A binder at this site on subtilisin-chymotrypsin inhibitor-2A, from Aegilops tauschii, faces a chemically mixed surface. Nonpolar side chains on a helix and neighbouring strands lie among amides and acids, and one strand offers its backbone for hydrogen bonding. Covering the nonpolar parts releases water, but any polar group buried along the way needs a new partner.

Target sequence: MSTGKTSWPELVGTQTNPGLVIINHDRPDLQIVLLQVGTTVSPPGYHAERVAVFFDEQTGLIAAVPAVG

Starting nanobody: DVQLVESGGGLVQAGGSLRVSCAASGRTEYLLTMGWFRQAPGKEREFVAAIDLLGDRTYYADSVKGRFTISRDSAKNTVYLQMNSLKPEDTAVYYCAASHIMRPGGRLRDDEVDYWGQGTQVTVSS

In silico complex, binder last:
């Protein structure tokens, strides 16, 4: 099992940039991919080095649970 | 949409210095990385330098380490490339690049760039 945090459910509905700072602070080893909800899908496959963060362009808020994979 | 506008290119003698700038406008709050690539005639575009916009960490190609410095002014959404000890081999069109991806400890890859500037010519004469 990974020893680092792999999911940030507490960030859903919070401002995107502060949330990215939290993720980067918690896991500075992860690639962060910022994606617009509704127009992009997660890159295919599972990737232990990556966290996809979906934001809602209209609200500026994180729109799905950020998670490694 | 994001627009990137480069400025500051020009002619300089070998050993000299030049600073290029890239101003970003539009939906800039979701950019995570900005940087510079360059392309000499007949060659592939190559990575020069990048700065992550969350932690201000910087990354350089080996060919420019110790000579070039990337920095930013977050209030103006502007990044700078200070180029010192310029060589004729540095002659190229320098492109500003911006991405929604942040790669820790790494450079920005060409296929990760979401927005490109139109480029600014830097010419280093001997």
């Amino acid at each position: 099992m990974s020893t680092g945090k792999t999911s940030w459910p507490e960030l859903v509905g919070t401002q995107t940039n502060p949330g990215l700072v939290i993720i980067n602070h918690d896991r500075p080893d992860l690639q962060i991919v910022l994606l617009q909800v509704g127009t992009t899908v997660s890159p295919p496959g599972y990737h232990a080095e990556r966290v996809a963060v979906f934001f809602d362009e209209q609200t500026g808020l994180i729109a799905a649970v950020p998670a490694v994979g | 949409d994001v627009q990137l506008v480069e400025s500051g290119g020009g002619l300089v003698q070998a050993g000299g210095s030049l600073r290029v700038s890239c101003a970003a406008s539009g939906r800039t709050e979701y950019l995570l990385t900005m940087g510079w690539f360059r392309q000499a005639p007949g060659k592939e575009r190559e990575f020069v330098a990048a700065i992550d916009l969350l932690g201000d960490r910087t990354y350089y190609a080996d060919s420019v380490k110790g000579r070039f410095t990337i920095s930013r002014d977050s209030a103006k959404n502007t990044v700078y490339l200070q180029m010192n000890s310029l060589k004729p081999e540095d002659t190229a069109v320098y492109y500003c690049a911006a991405s929604h991806i942040m790669r820790p400890g790494g450079r920005l890859r060409d296929d990760e760039v979401d927005y490109w500037g139109q480029g600014t010519q830097v010419t280093v004469s001997s």

Every structure and binding outcome described here comes from computation, and none has been measured. Residues are numbered sequentially along each chain, not by an antibody scheme.

In the starting model, the binder's CDR3 runs along a target strand, with backbone hydrogen bonds from His100 to the target's Leu34 and from Met102 to its Ile32. Binder Ile101 rests on the target's Gln31 and Val33, and binder Pro104 reaches the adjoining loop. CDR1 meets the target through Arg27, Tyr30 and Leu32, and CDR2 meets the helix through Leu54. Each trial makes a substitution in the working design, the best so far, and is compared with it.

The first trial, L32E in CDR1, is predicted to be severely damaging. The binder's Leu32 lies against the target's Ile32 and Leu34, and with glutamate there the model finds no reliable binding arrangement. A carboxylate would have to shed water with no partner among these nonpolar side chains, which probably explains the penalty.

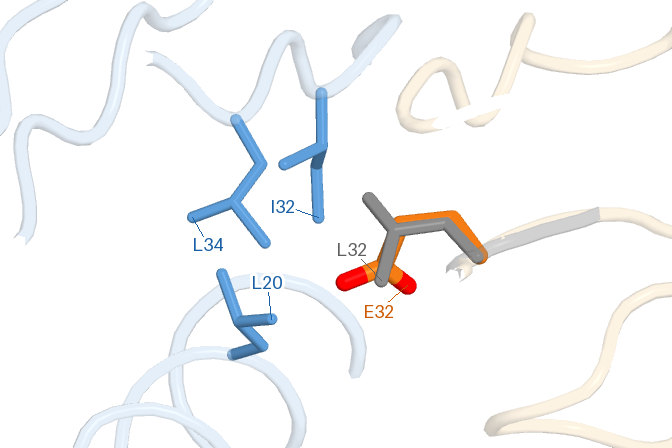
L32E, with the variant laid onto the earlier design's pose, showing the old side chain in gray, the new one in orange and target Leu20, Ile32 and Leu34 in blue. In every panel, a dashed line is a polar contact in that particular model; the discussion ignores those that don't recur across predictions.

P104L, in CDR3, gives a poorer predicted binder. The proline sits against the target's Asp29, Leu30 and Gln31, whereas the leucine variant cannot be placed with confidence. Proline restricts its own backbone, so the change may cost both a compact contact and some of the loop's shape.

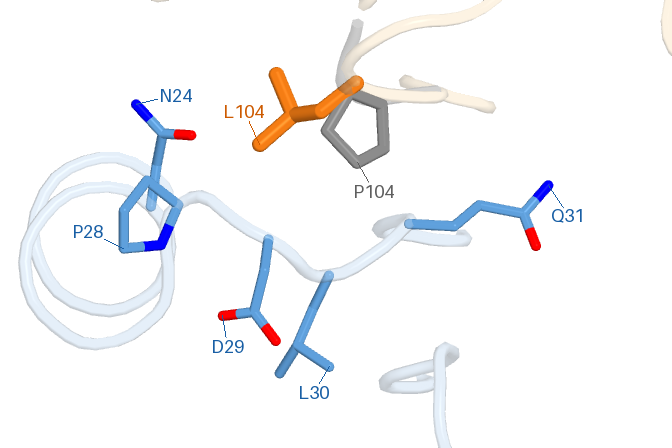
P104L beside target Asn24, Pro28, Asp29, Leu30 and Gln31.

L32M is inferior by the score. Methionine keeps the position nonpolar, yet the leucine's fit against target Ile32 and Leu34 gives way to an uncertain pose. Hydrophobicity alone seems insufficient, and the shorter, branched leucine may fill this space better than a flexible chain.

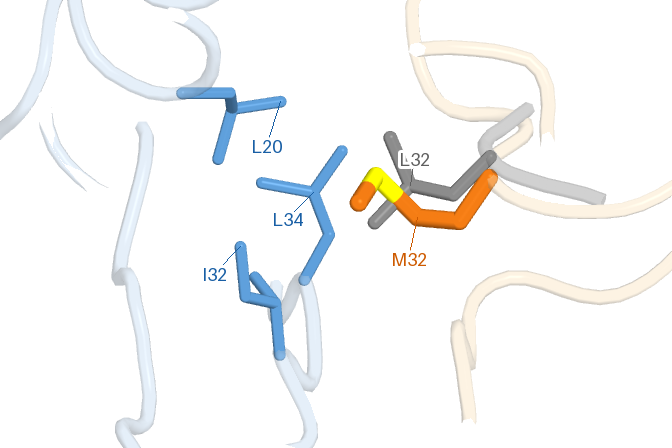
L32M next to target Leu20, Ile32 and Leu34.

With L54G in CDR2, the nanobody is expected to be a weaker binder. Its Leu54 covers Leu20 and Val21 on the target helix, and the glycine variant has no dependable pose. Removing the side chain presumably uncovers that nonpolar patch and may also loosen the loop.

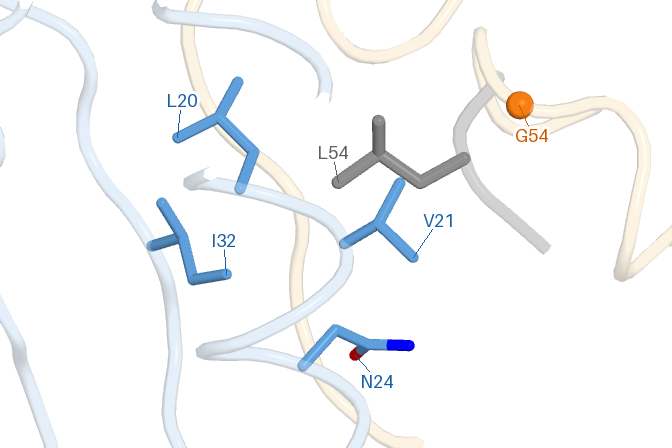
L54G with target Leu20, Val21, Asn24 and Ile32.

H100Y, in CDR3, is predicted to be advantageous and enters the working design. Tyrosine keeps the histidine's backbone hydrogen bond to target Leu34. Elsewhere, binder Tyr30 gains contact with target Asn17 and binder Arg57 forms a hydrogen bond to target Asn24, while binder Leu32 loses touch with target Leu34. The larger ring may help by adjusting how the loops sit, since the direct bond is unchanged.

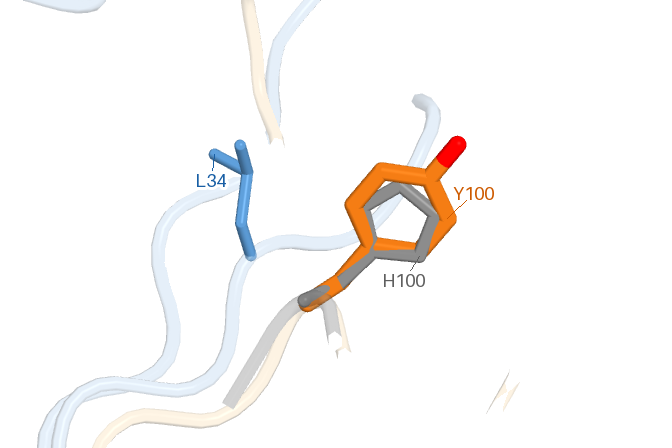
H100Y alongside target Leu34.

The P104Y variant is a poorer predicted binder. In the working design, proline touches the target's Pro28, Asp29, Leu30 and Gln31, but tyrosine reaches only Pro28 and Asp29. Binder Met102 gains contact with target Asn24, evidently too little to compensate. The large ring appears unable to settle where proline does.

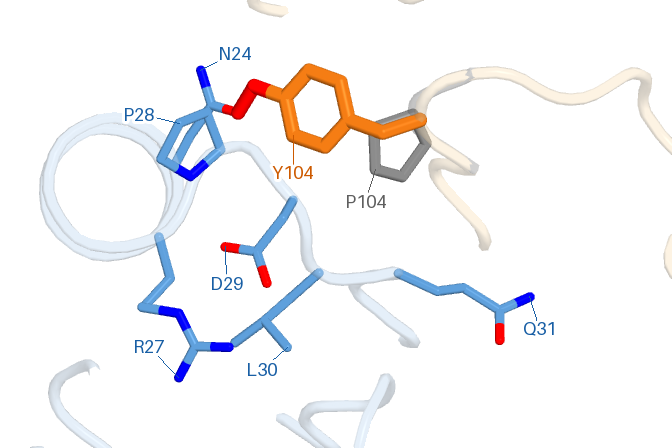
P104Y among target Asn24, Arg27, Pro28, Asp29, Leu30 and Gln31.

P104L, tried again now that Tyr100 is present, is far inferior by the score. Like tyrosine, leucine holds on to target Pro28 and Asp29 and gives up Leu30 and Gln31, while binder Met102 again picks up target Asn24. The shared pattern suggests that proline's close approach to the start of the strand matters more than added nonpolar bulk.

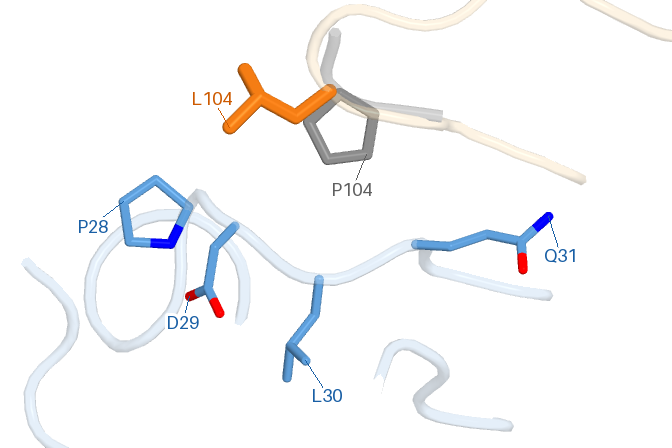
P104L against target Pro28, Asp29, Leu30 and Gln31.

G55I, in CDR2, is expected to make a stronger binder and is carried forward. Glycine has no stable contact with the target, and isoleucine only grazes its Asn24. The neighbours change more: binder Leu54 gains target Asn17 and Val21, and binder Leu32 trades target Ile32 for Leu34. The hydrogen bond from binder Arg57 to target Asn24 disappears, as does the contact between binder Pro104 and target Pro28. A β-branched residue may restrain CDR2 so that Leu54 sits better on the helix.

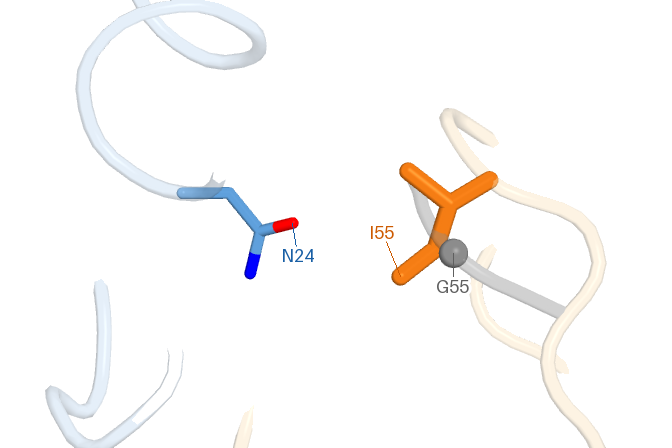
G55I near target Asn24.

Y100R is predicted to be highly damaging. By now the binder's Tyr100 lies against target Leu34 as well as bonding to its backbone. Arginine keeps the bond but leans on target Val33 and Leu35 instead. CDR1 shifts too: binder Tyr30 leaves target Thr16 and Asn17 for Leu35, and binder Glu29 loses its backbone hydrogen bond to Asn17, ending up against target Phe55 and near the like charge of target Glu57. A long, charged side chain seems to suit this nonpolar stretch badly and to unsettle the adjacent loop.

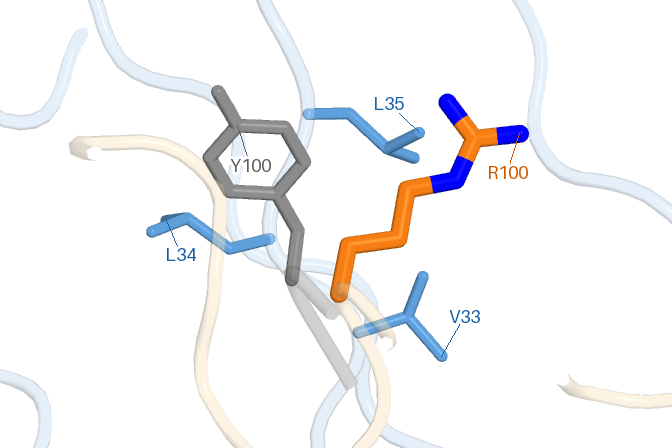
Y100R with target Val33, Leu34 and Leu35.

R103H, in CDR3, is predicted to be tolerated, with no clear gain, so arginine stays. The arginine only brushes the target's Gln31, while histidine makes fuller contact with it. Neither the added contact nor the loss of a full positive charge appears to count for much.

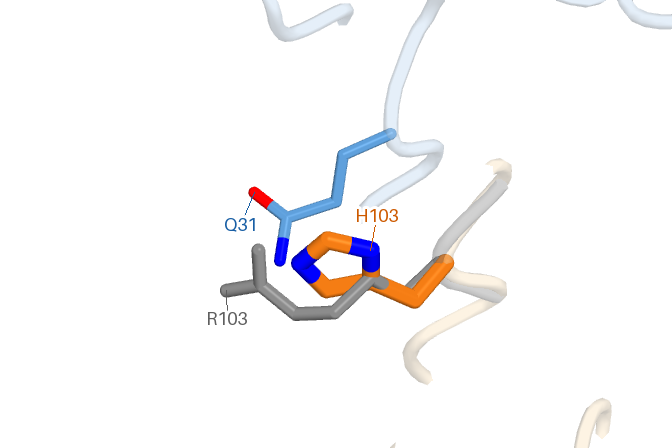
R103H beside target Gln31.

R27H, in CDR1, is about level by the score and is not adopted. The binder's arginine forms a salt bridge with target Glu57, which histidine hardly reaches. The ion pair therefore seems dispensable, as is often true of salt bridges that compete with surrounding water.

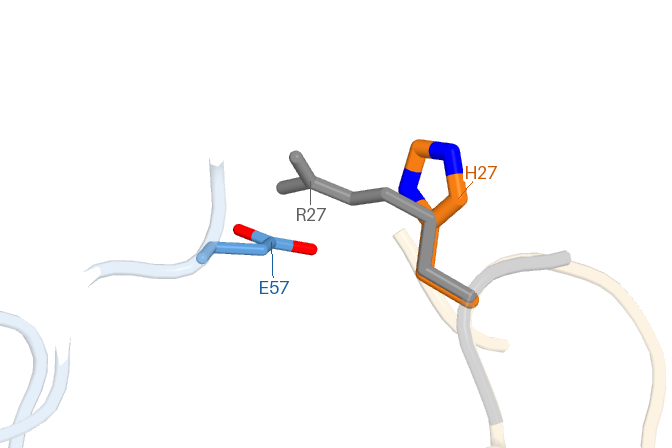
R27H facing target Glu57.

D52S, in CDR2, yields a better predicted binder and joins the working design. Neither aspartate nor serine has a lasting contact with the target, so the contacts do not explain the gain. Removing a charge near the binder's Leu54 could ease desolvation or alter the loop's preferred shape, but that is conjecture.

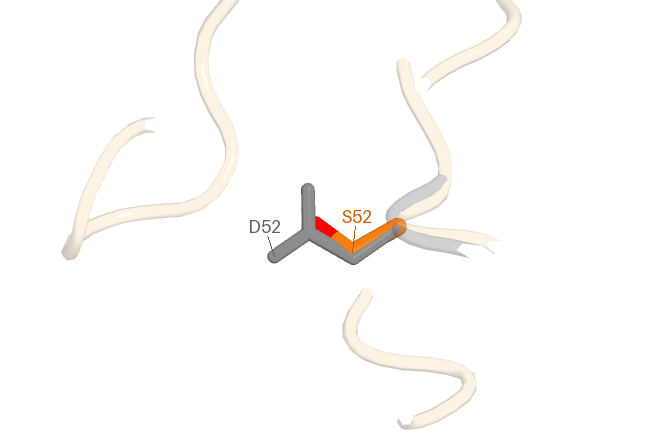
D52S, with no target residue close enough to be drawn.

The nanobody carrying P104V is expected to be a weaker binder. Proline lies against target Asp29, Leu30 and Gln31, whereas valine merely skims Pro28 and Leu30. Because valine is close to proline in size, excess bulk cannot account for every loss at this position. The ring's shape and its hold on the backbone are the likelier common explanation.

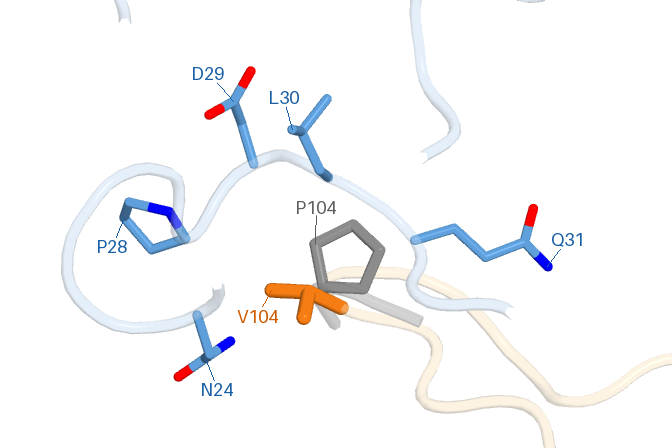
P104V among target Asn24, Pro28, Asp29, Leu30 and Gln31.

R103Y leaves predicted binding essentially unchanged, and the working design keeps its arginine. That residue now rests on target Gln31, and tyrosine makes only glancing contact there. Together with the histidine result, this suggests that the position depends little on its side chain.

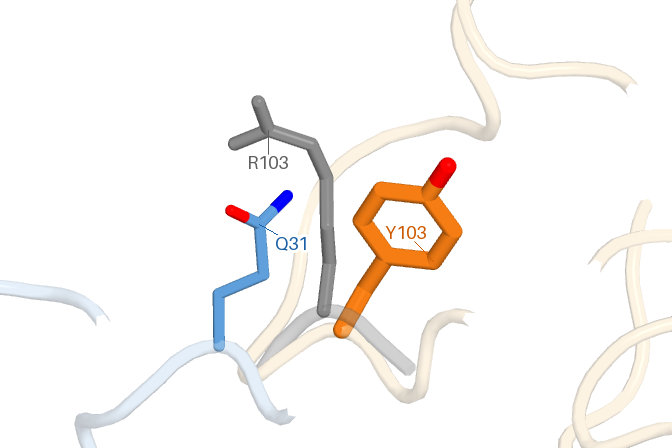
R103Y next to target Gln31.

Y30L, in CDR1, is inferior by the score. The binder's tyrosine spans target Thr16, Asn17, Leu34 and Phe55, and leucine retains all but Asn17. A broad, flat ring probably bridges the helix and strands more completely than a smaller aliphatic group can.

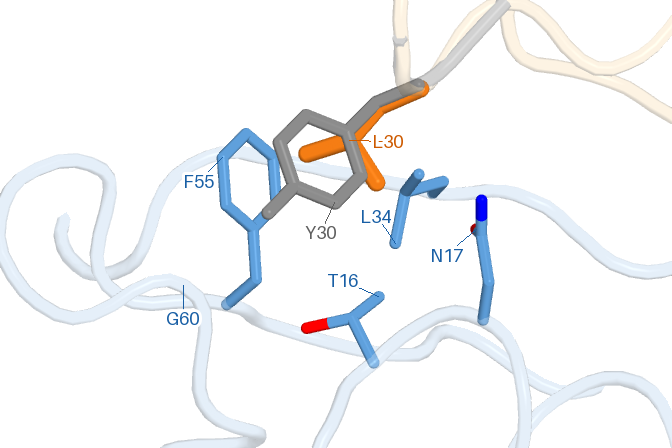
Y30L with target Thr16, Asn17, Leu34, Phe55 and Gly60.

Y100H, which restores the original residue, gives a much poorer predicted binder. The backbone hydrogen bond to target Leu34 survives, but the tyrosine's packing against that residue does not. Binder Tyr30 also loses target Asn17, Met102 stops packing against target Ile32, and Arg103 loses target Gln31. These scattered losses support the idea that Tyr100 helps seat both CDR1 and CDR3.

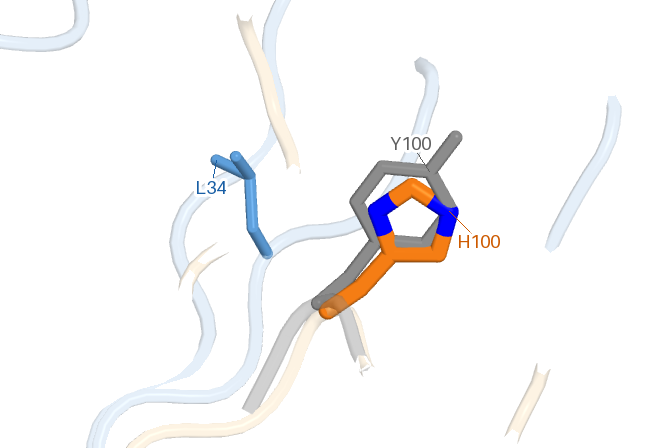
Y100H alongside target Leu34.

R27W is predicted to be damaging. Arginine lies against target Glu57 and pairs with its charge, while tryptophan touches Glu57 and Phe55 without the salt bridge. Since histidine loses that bridge at no clear cost, the more plausible problem is a bulky, largely nonpolar ring beside the carboxylate.

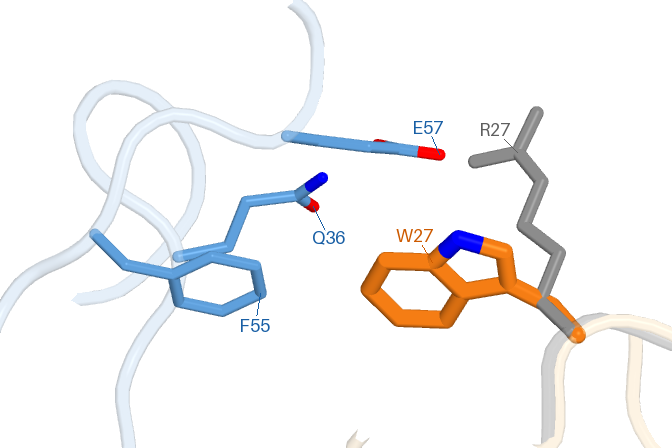
R27W near target Gln36, Phe55 and Glu57.

With L54W, the design is expected to be a far weaker binder. Leucine covers Asn17, Leu20 and Val21 of the target helix, but tryptophan retains only Asn17. The indole is apparently too large to sit on the nonpolar pair. Taken with the glycine result, this points to a need for a medium-sized side chain.

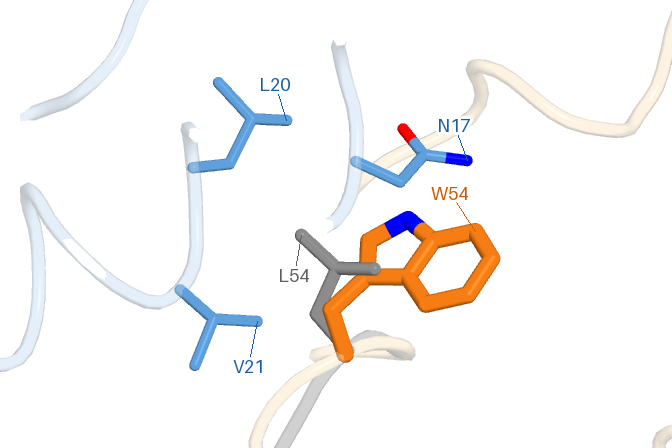
L54W against target Asn17, Leu20 and Val21.

Y30F is predicted to be tolerated without improving the design, so tyrosine remains. Phenylalanine touches the same target residues: Thr16, Asn17, Leu34 and Phe55. Given the loss with leucine, the aromatic ring seems to do the work, and the hydroxyl adds little.

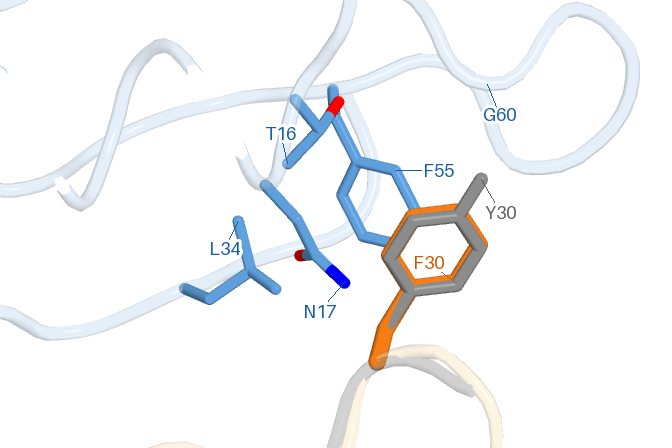
Y30F with target Thr16, Asn17, Leu34, Phe55 and Gly60.

The best design overall carries H100Y, G55I and D52S. It is a much better predicted binder than the starting nanobody, and its interface is modelled with confidence.

Final nanobody: DVQLVESGGGLVQAGGSLRVSCAASGRTEYLLTMGWFRQAPGKEREFVAAISLLIDRTYYADSVKGRFTISRDSAKNTVYLQMNSLKPEDTAVYYCAASYIMRPGGRLRDDEVDYWGQGTQVTVSS

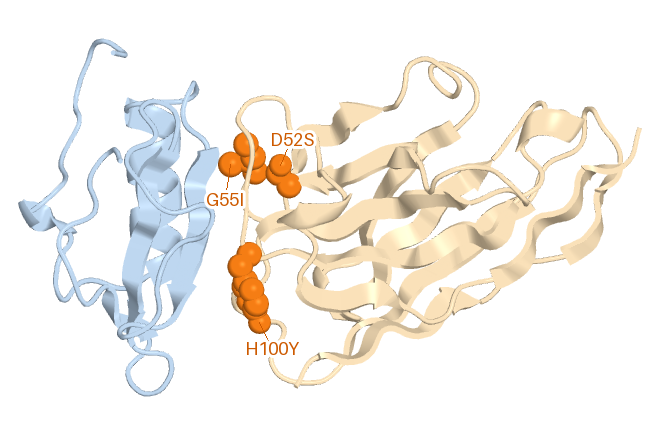
The whole final complex, with the target in pale blue, the binder in pale orange and the side chains that differ from the start as orange spheres.

For this target, the predictions favor a CDR3 that pairs with the exposed strand and is flanked by closely fitted nonpolar side chains. Binder Tyr100 and Met102 bond to the backbone of target Leu34 and Ile32, with Ile101 lying on target Gln31 and Val33, although positions 101 and 102 are not varied here. Tyrosine is preferred to histidine or arginine at binder position 100, and proline at 104 outperforms leucine, valine and tyrosine against target Asp29, Leu30 and Gln31.

In the other loops, the models favor an aromatic ring at binder position 30, spanning target Thr16, Asn17, Leu34 and Phe55. They also favor leucine at 32, against target Leu20 and Leu34, and leucine at 54, on target Asn17, Leu20 and Val21. Isoleucine at binder position 55 and serine at 52 help despite little or no direct contact, perhaps by shaping CDR2. There is more freedom at binder position 103, which accepts histidine or tyrosine, and at 27, which accepts histidine. The changes to avoid are a charge at binder position 32 or 100, methionine at 32, loss of the ring at 30 or 104, removal of the side chain at 54, and tryptophan at 27 or 54.